Designing a minibinder against Campylobacter LptE

A methionine projecting from a helix, flanked by alanine and leucine side chains, marked the binding site in this study. The target was the LptE family outer membrane component of the Campylobacter lipooligosaccharide transport system. All structures and effects on binding described here were computed, and none was measured in a laboratory.

Target sequence: MRLIAILLLAFFIAGCGYKPSSVAARDAIGSSVWVDVIISKTDPESTVVIKDGIKSAMLRRLGVNLVDKNEADSIIIASIKSLTFSAISYDQFGYATAYKANLVMEYRLKQKDGSIKSILTSGDYDFRVTKRLNDRRFTDSVISDNERFDAITNASLQCFDEFVSKLAMQGLLNGKPNL

Starting binder sequence: SREENERKQQLKLFAQEALWNIVLFYKMGKYQASDELFKATKKKLEDGGFPDVVAEFEKDYREVMARLQ

In silico complex, binder last:
Amino acid sequence: MRLIAILLLAFFIAGCGYKPSSVAARDAIGSSVWVDVIISKTDPESTVVIKDGIKSAMLRRLGVNLVDKNEADSIIIASIKSLTFSAISYDQFGYATAYKANLVMEYRLKQKDGSIKSILTSGDYDFRVTKRLNDRRFTDSVISDNERFDAITNASLQCFDEFVSKLAMQGLLNGKPNL
Amino acid sequence: SREENERKQQLKLFAQEALWNIVLFYKMGKYQASDELFKATKKKLEDGGFPDVVAEFEKDYREVMARLQ
Repeated sequence: MRLIAILLLAFFIAGCGYKPSSVAARDAIGSSVWVDVIISKTDPESTVVIKDGIKSAMLRRLGVNLVDKNEADSIIIASIKSLTFSAISYDQFGYATAYKANLVMEYRLKQKDGSIKSILTSGDYDFRVTKRLNDRRFTDSVISDNERFDAITNASLQCFDEFVSKLAMQGLLNGKPNL
Repeated sequence: SREENERKQQLKLFAQEALWNIVLFYKMGKYQASDELFKATKKKLEDGGFPDVVAEFEKDYREVMARLQ
């Protein structure tokens, strides 16, 4: 009881003196945001999936309002730097059974004070392809649209989480806290 | 697998939040707390079983600490 209470108290004390990285990132972004994702020339459908994911994450994880560009405290423009799918597992016939999605995104942030920041992020996601039932020997290991979009969504959320963390860290490293 | 992806993602998020607090402690002049948090975080990540997560955390730590000095 006392050992558990002491550990929980130490954990709470560490948190009471803190500003969580998500709160610090929101302080840098402000309460209202305009978000855009530059269309990928090689995979324009992934741009829509990523844009929807970023907008949802802004609302749910940071609590910011999505507004028109002219009304926004901050402007965020994200772009895909690379998106690749690599086979990571094969069956005994040499057909791919799993892939890794690798996504690299750049976020450009224009803040209310006019400053511009660029943050590079990466995410990955391992997924199996659709051949889960009966082993059919006719195989194109085709990544379905649903599998591709799910993988891109999950990888883009990792990129977004890294964006938030790095934005908060840049503020911390460049700031002069009162000690 | 989905479970493995989720464990890795949770460890990555844990590492990112830990690094934030490590730097915050350092900026507050709490150098021993900063160092102890780094060591504890590294051990937890090593126990997680994803060497690339450990390597990324250590790289990020070295980079941010170099900027602080």

In the starting model, the binder's first helix laid L19, W20 and V23 against that methionine, target M169, and its third helix covered target L173. Each mutant was compared with the baseline, the best design up to that point, and a change was carried forward only where stated.

The first mutant, L13A, shortened a first-helix leucine that rested on target D161. Where this change was made, the binder's predicted affinity slipped. The model found no reliable pose, which suggested that alanine's methyl group was too small to replace the leucine's packing.

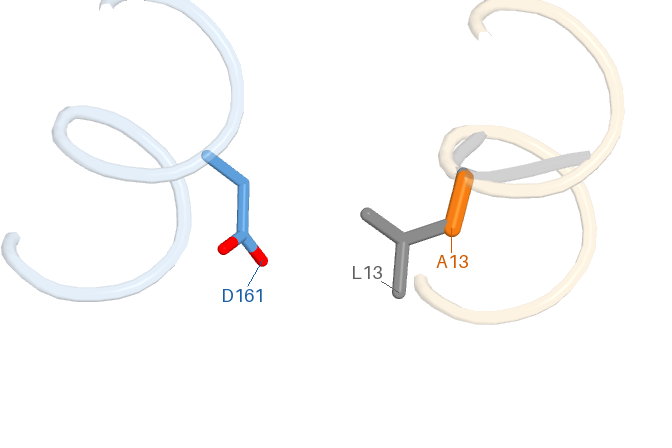
L13A overlaid on the earlier pose near target D161, with the old side chain gray, the new one orange and target residues blue. The close-ups each come from a single predicted structure, whose polar contacts are dashed; the discussion ignores those that don't recur across predictions.

K27I replaced a lysine late in the first helix that hydrogen-bonded to the backbone of target L172 and G175 and lay against L172 and P177. The change was computed to be destabilizing for binding, and the binder could not be placed with confidence. An isoleucine side chain cannot donate a hydrogen bond, which probably contributed.

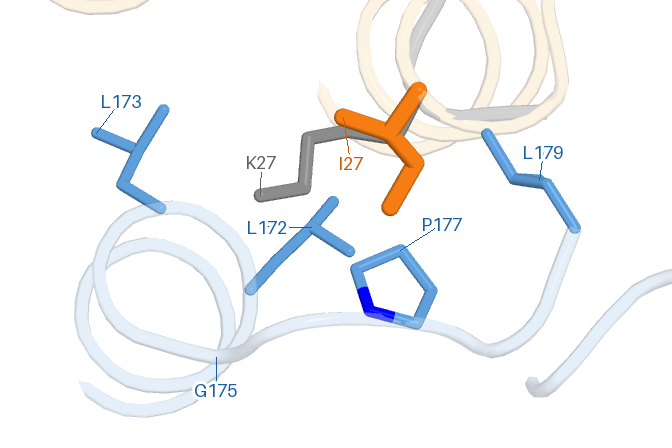
K27I overlaid on the earlier pose, with target L172, G175 and P177.

K27F exchanged the same backbone-bonding lysine for an aromatic residue. When it was introduced into the baseline, predicted binding weakened. Again no dependable pose emerged. Extra hydrophobic surface was apparently a poor substitute for a flexible chain with an amino group at its tip.

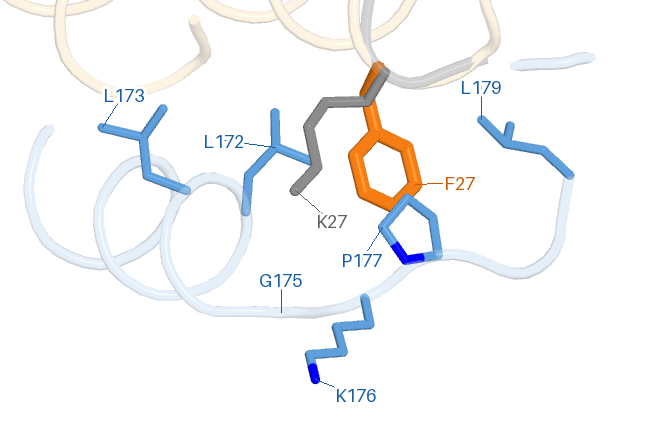
K27F overlaid on the earlier pose, with target L172, G175, K176 and P177.

E17K reversed the charge of a first-helix glutamate that hydrogen-bonded to target S21. With this change, modelled affinity fell. The mutant's pose was uncertain, so its contacts could not distinguish the cost of losing the glutamate from that of adding a long, positive side chain.

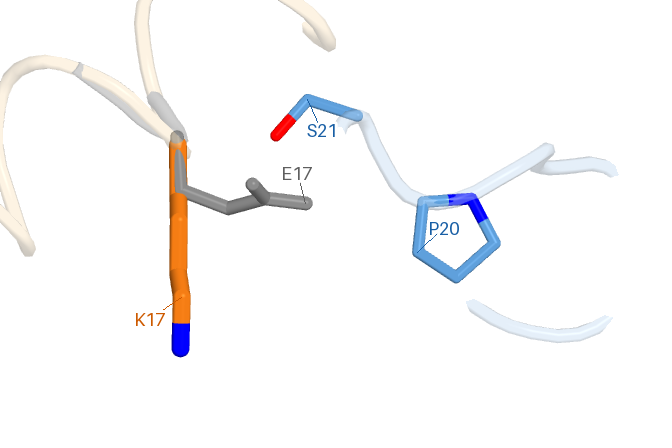
E17K overlaid on the earlier pose, beside target P20 and S21.

E56K reversed a charge on the third helix, where the binder's glutamate lay close to target E162. The computed verdict was strongly stabilizing for binding, and the mutant became the baseline. The lysine formed a salt bridge with E162. Turning repulsion into attraction seemed to outweigh the new like-charge pairings of binder K56 with target K166 and binder D60 with target E162. The gain also came despite binder N21 losing contact with target Y18, and binder K27 with target G175 and P177.

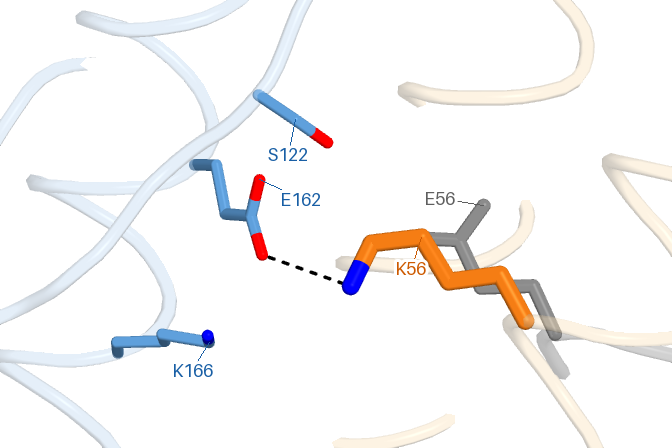
E56K with target S122, E162 and K166.

Q16V altered a glutamine in the middle of the first helix that packed against target S165. When it entered the baseline, predicted binding weakened greatly, and no convincing pose remained. Valine is short and branches at its beta carbon, so it may have both fallen short of the target and suited the helix poorly.

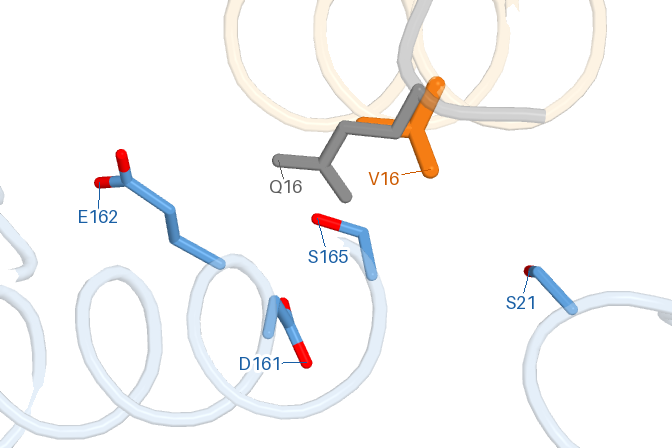
Q16V with target S21, D161, E162 and S165.

M28Q changed a methionine at the end of the first helix that had no consistent target contact in this baseline. Here predicted affinity climbed, and the change was kept. The glutamine only grazed target G17, while binder N21 regained its packing against target Y18. A polar side chain may have suited this edge of the interface better, though such light contact did not establish the cause.

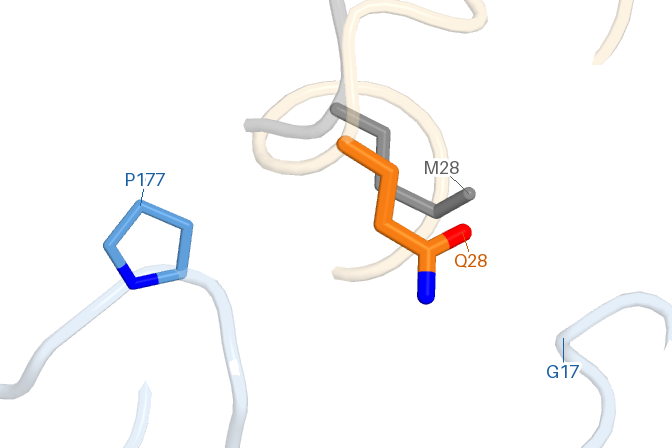
M28Q with target G17 and P177.

Q16Y put an aromatic ring in place of the glutamine resting on target S165. The model judged it neutral for binding. The tyrosine spread across target D161, E162 and S165, and binder Q9 gained a hydrogen bond to D161. The position evidently had room for a large residue, but the added contacts brought no clear advantage, and glutamine stayed.

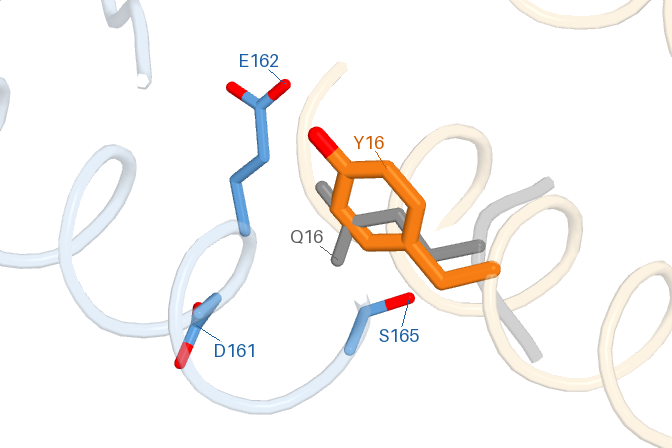
Q16Y with target D161, E162 and S165.

K30L replaced a lysine in the loop after the first helix, where it just brushed target C16. When this change was introduced, modelled binding was sharply weakened. The leucine made no lasting contact with the target, and the contacts did not explain so large an effect. One possibility was that the binder's own loop needed a polar residue.

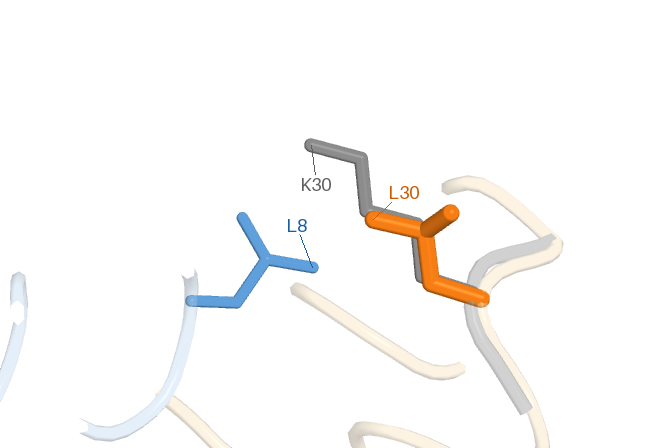
K30L near target L8, with the old binder overlaid on the new pose.

Q9Y enlarged a first-helix residue that lay against target Q158. With the tyrosine in place, predicted affinity rose, and this mutant became the baseline. The new side chain kept the Q158 contact and both packed against and hydrogen-bonded to target D161, although binder N21 again lost target Y18. A broad ring with a polar tip probably suited this polar stretch of the target helix.

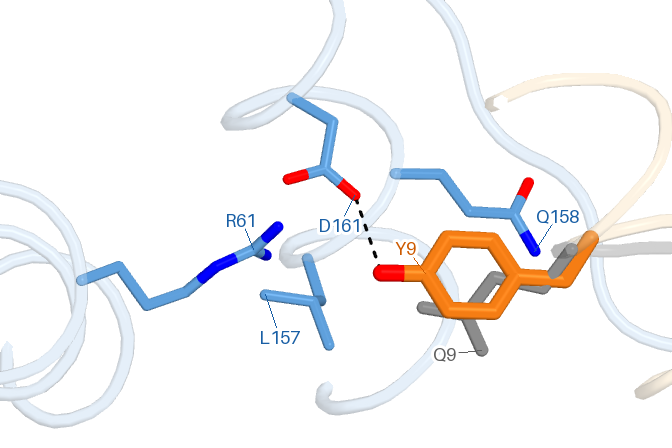
Q9Y with target R61, L157, Q158 and D161.

Q16N removed one methylene group from the glutamine touching target S165. The prediction classed it as destabilizing for binding. Asparagine still reached S165, but binder W20 lost its packing against target P20. Taken with valine and tyrosine, this suggested that binder position 16 preferred a longer side chain, and asparagine's low helix propensity may have added to the cost.

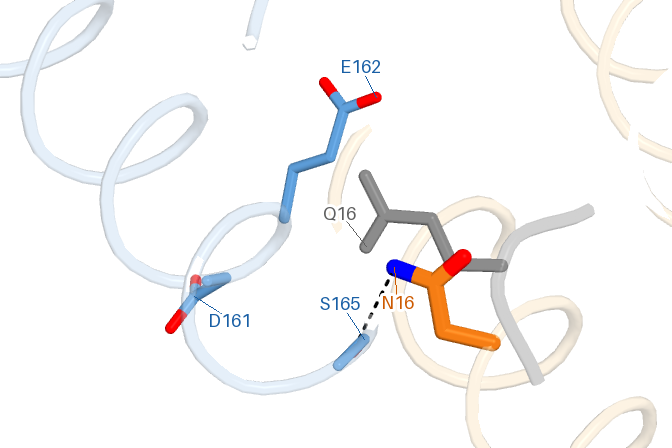
Q16N with target D161, E162 and S165.

K56E restored the original glutamate in place of the lysine that paired with target E162 and lay near target K166. When it was put back, predicted binding weakened greatly. The salt bridge gave way to two neighboring negative charges, and a new hydrogen bond from binder E17 to the backbone of target S21 did not compensate. The swap in both directions pointed to E162 as the charge that mattered most here.

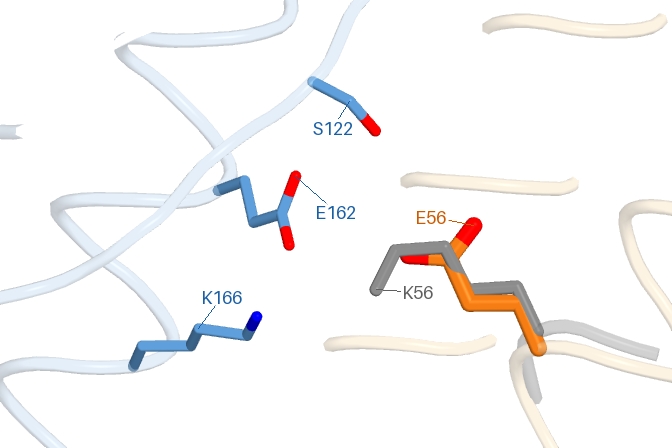
K56E with target S122, E162 and K166.

Q10R added a positive charge at a first-helix position with no regular target contact. Where it was made, expected affinity was preserved. The arginine found no steady partner either, the likely reason that it made little difference.

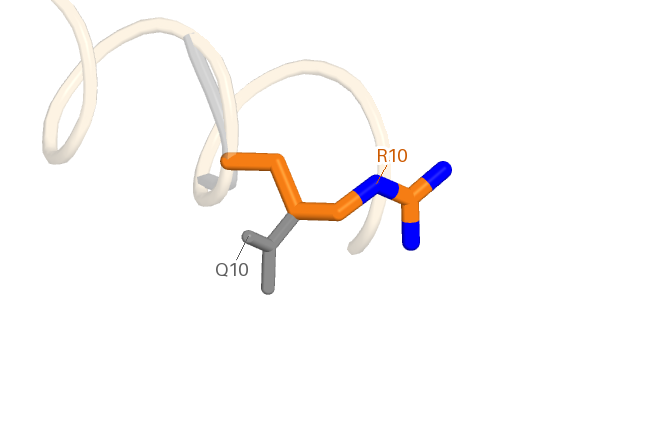
Q10R, with the old binder overlaid on the new pose and no target residue close enough to draw.

E17S shortened and neutralized the glutamate bonded to target S21. The computed verdict was neutral for binding. The pose shifted, the serine had no stable target contact, and binder W20 lost its hydrogen bond to the backbone of target K19. The bond to S21 therefore seemed dispensable, implying that the earlier E17K penalty came from the lysine itself.

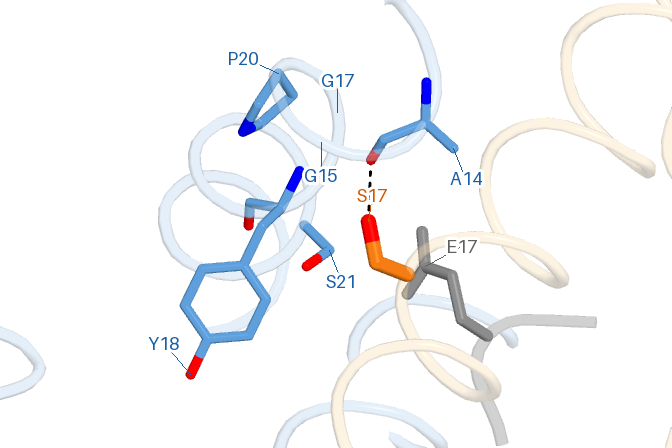
E17S with target G17, Y18, P20 and S21.

Y9W substituted a larger ring for the tyrosine that covered target Q158 and D161 and hydrogen-bonded to the latter. When it was introduced, predicted binding was left essentially unchanged. Tryptophan packed against target L157 and Q158 and kept a hydrogen bond to D161. Either aromatic donor appeared adequate, and tyrosine was retained.

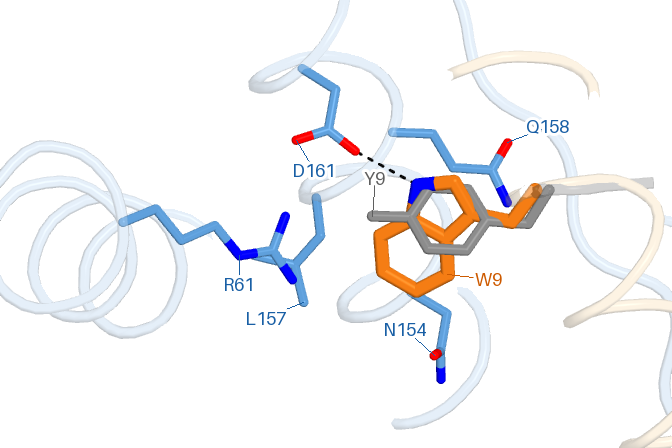
Y9W with target R61, N154, L157, Q158 and D161.

K27Y replaced the lysine that, in this baseline, rested on target L172 and bonded to the backbone of both L172 and G175. With this change, modelled affinity dropped steeply. The ring still touched L172, but the backbone bonds were gone, and packing was lost between binder Y9, V23 and V64 and target D161, L172 and M169, respectively. New contacts from binder Q16 and E17 did not make up for this. As with isoleucine and phenylalanine, a bulky residue lacking the amino group seemed to fit this spot poorly.

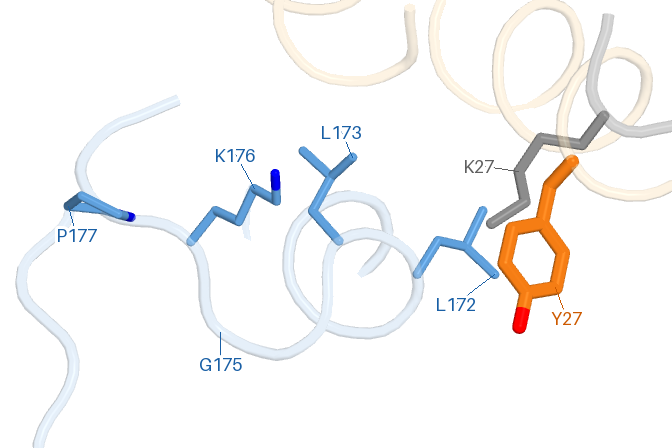
K27Y with target L172, L173, G175, K176 and P177.

L19F enlarged a first-helix leucine seated on target M169. The change was predicted to be destabilizing for binding. Phenylalanine still met M169, but binder V64 no longer did, suggesting that the ring crowded a surface shared by the first and third helices.

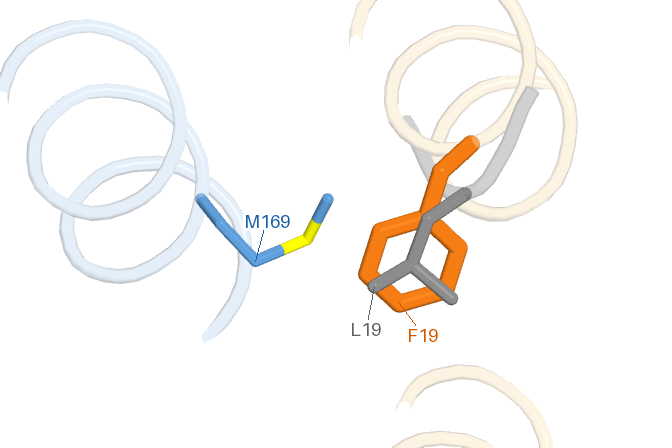
L19F with target M169.

The best design overall carried Q9Y, M28Q and E56K. It was predicted to bind far better than the starting binder, and its interface was modelled with confidence.

Final binder sequence: SREENERKYQLKLFAQEALWNIVLFYKQGKYQASDELFKATKKKLEDGGFPDVVAKFEKDYREVMARLQ

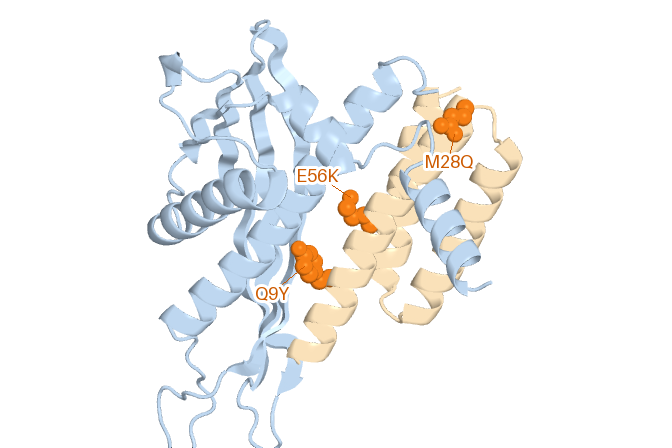
The final complex, with the target pale blue, the binder pale orange and the side chains that differ from the start as orange spheres.

The predictions favored a binder that covered target M169, L172 and L173 with the hydrophobic side chains of L19, W20, V23, L24, V64 and L68, although among these only L19 was varied. Around that patch, they favored lysine at binder position 56 opposite target E162, lysine at 27 to bond with the target backbone, and an aromatic hydrogen-bond donor at 9 facing target D161. They also preferred leucine at binder position 13, glutamine or tyrosine at 16, glutamine at 28 and lysine at 30. The changes they disfavored were a negative charge at 56, bulky hydrophobic or aromatic replacements at 27, shorter side chains at 13 or 16, lysine at 17, phenylalanine at 19 and leucine at 30.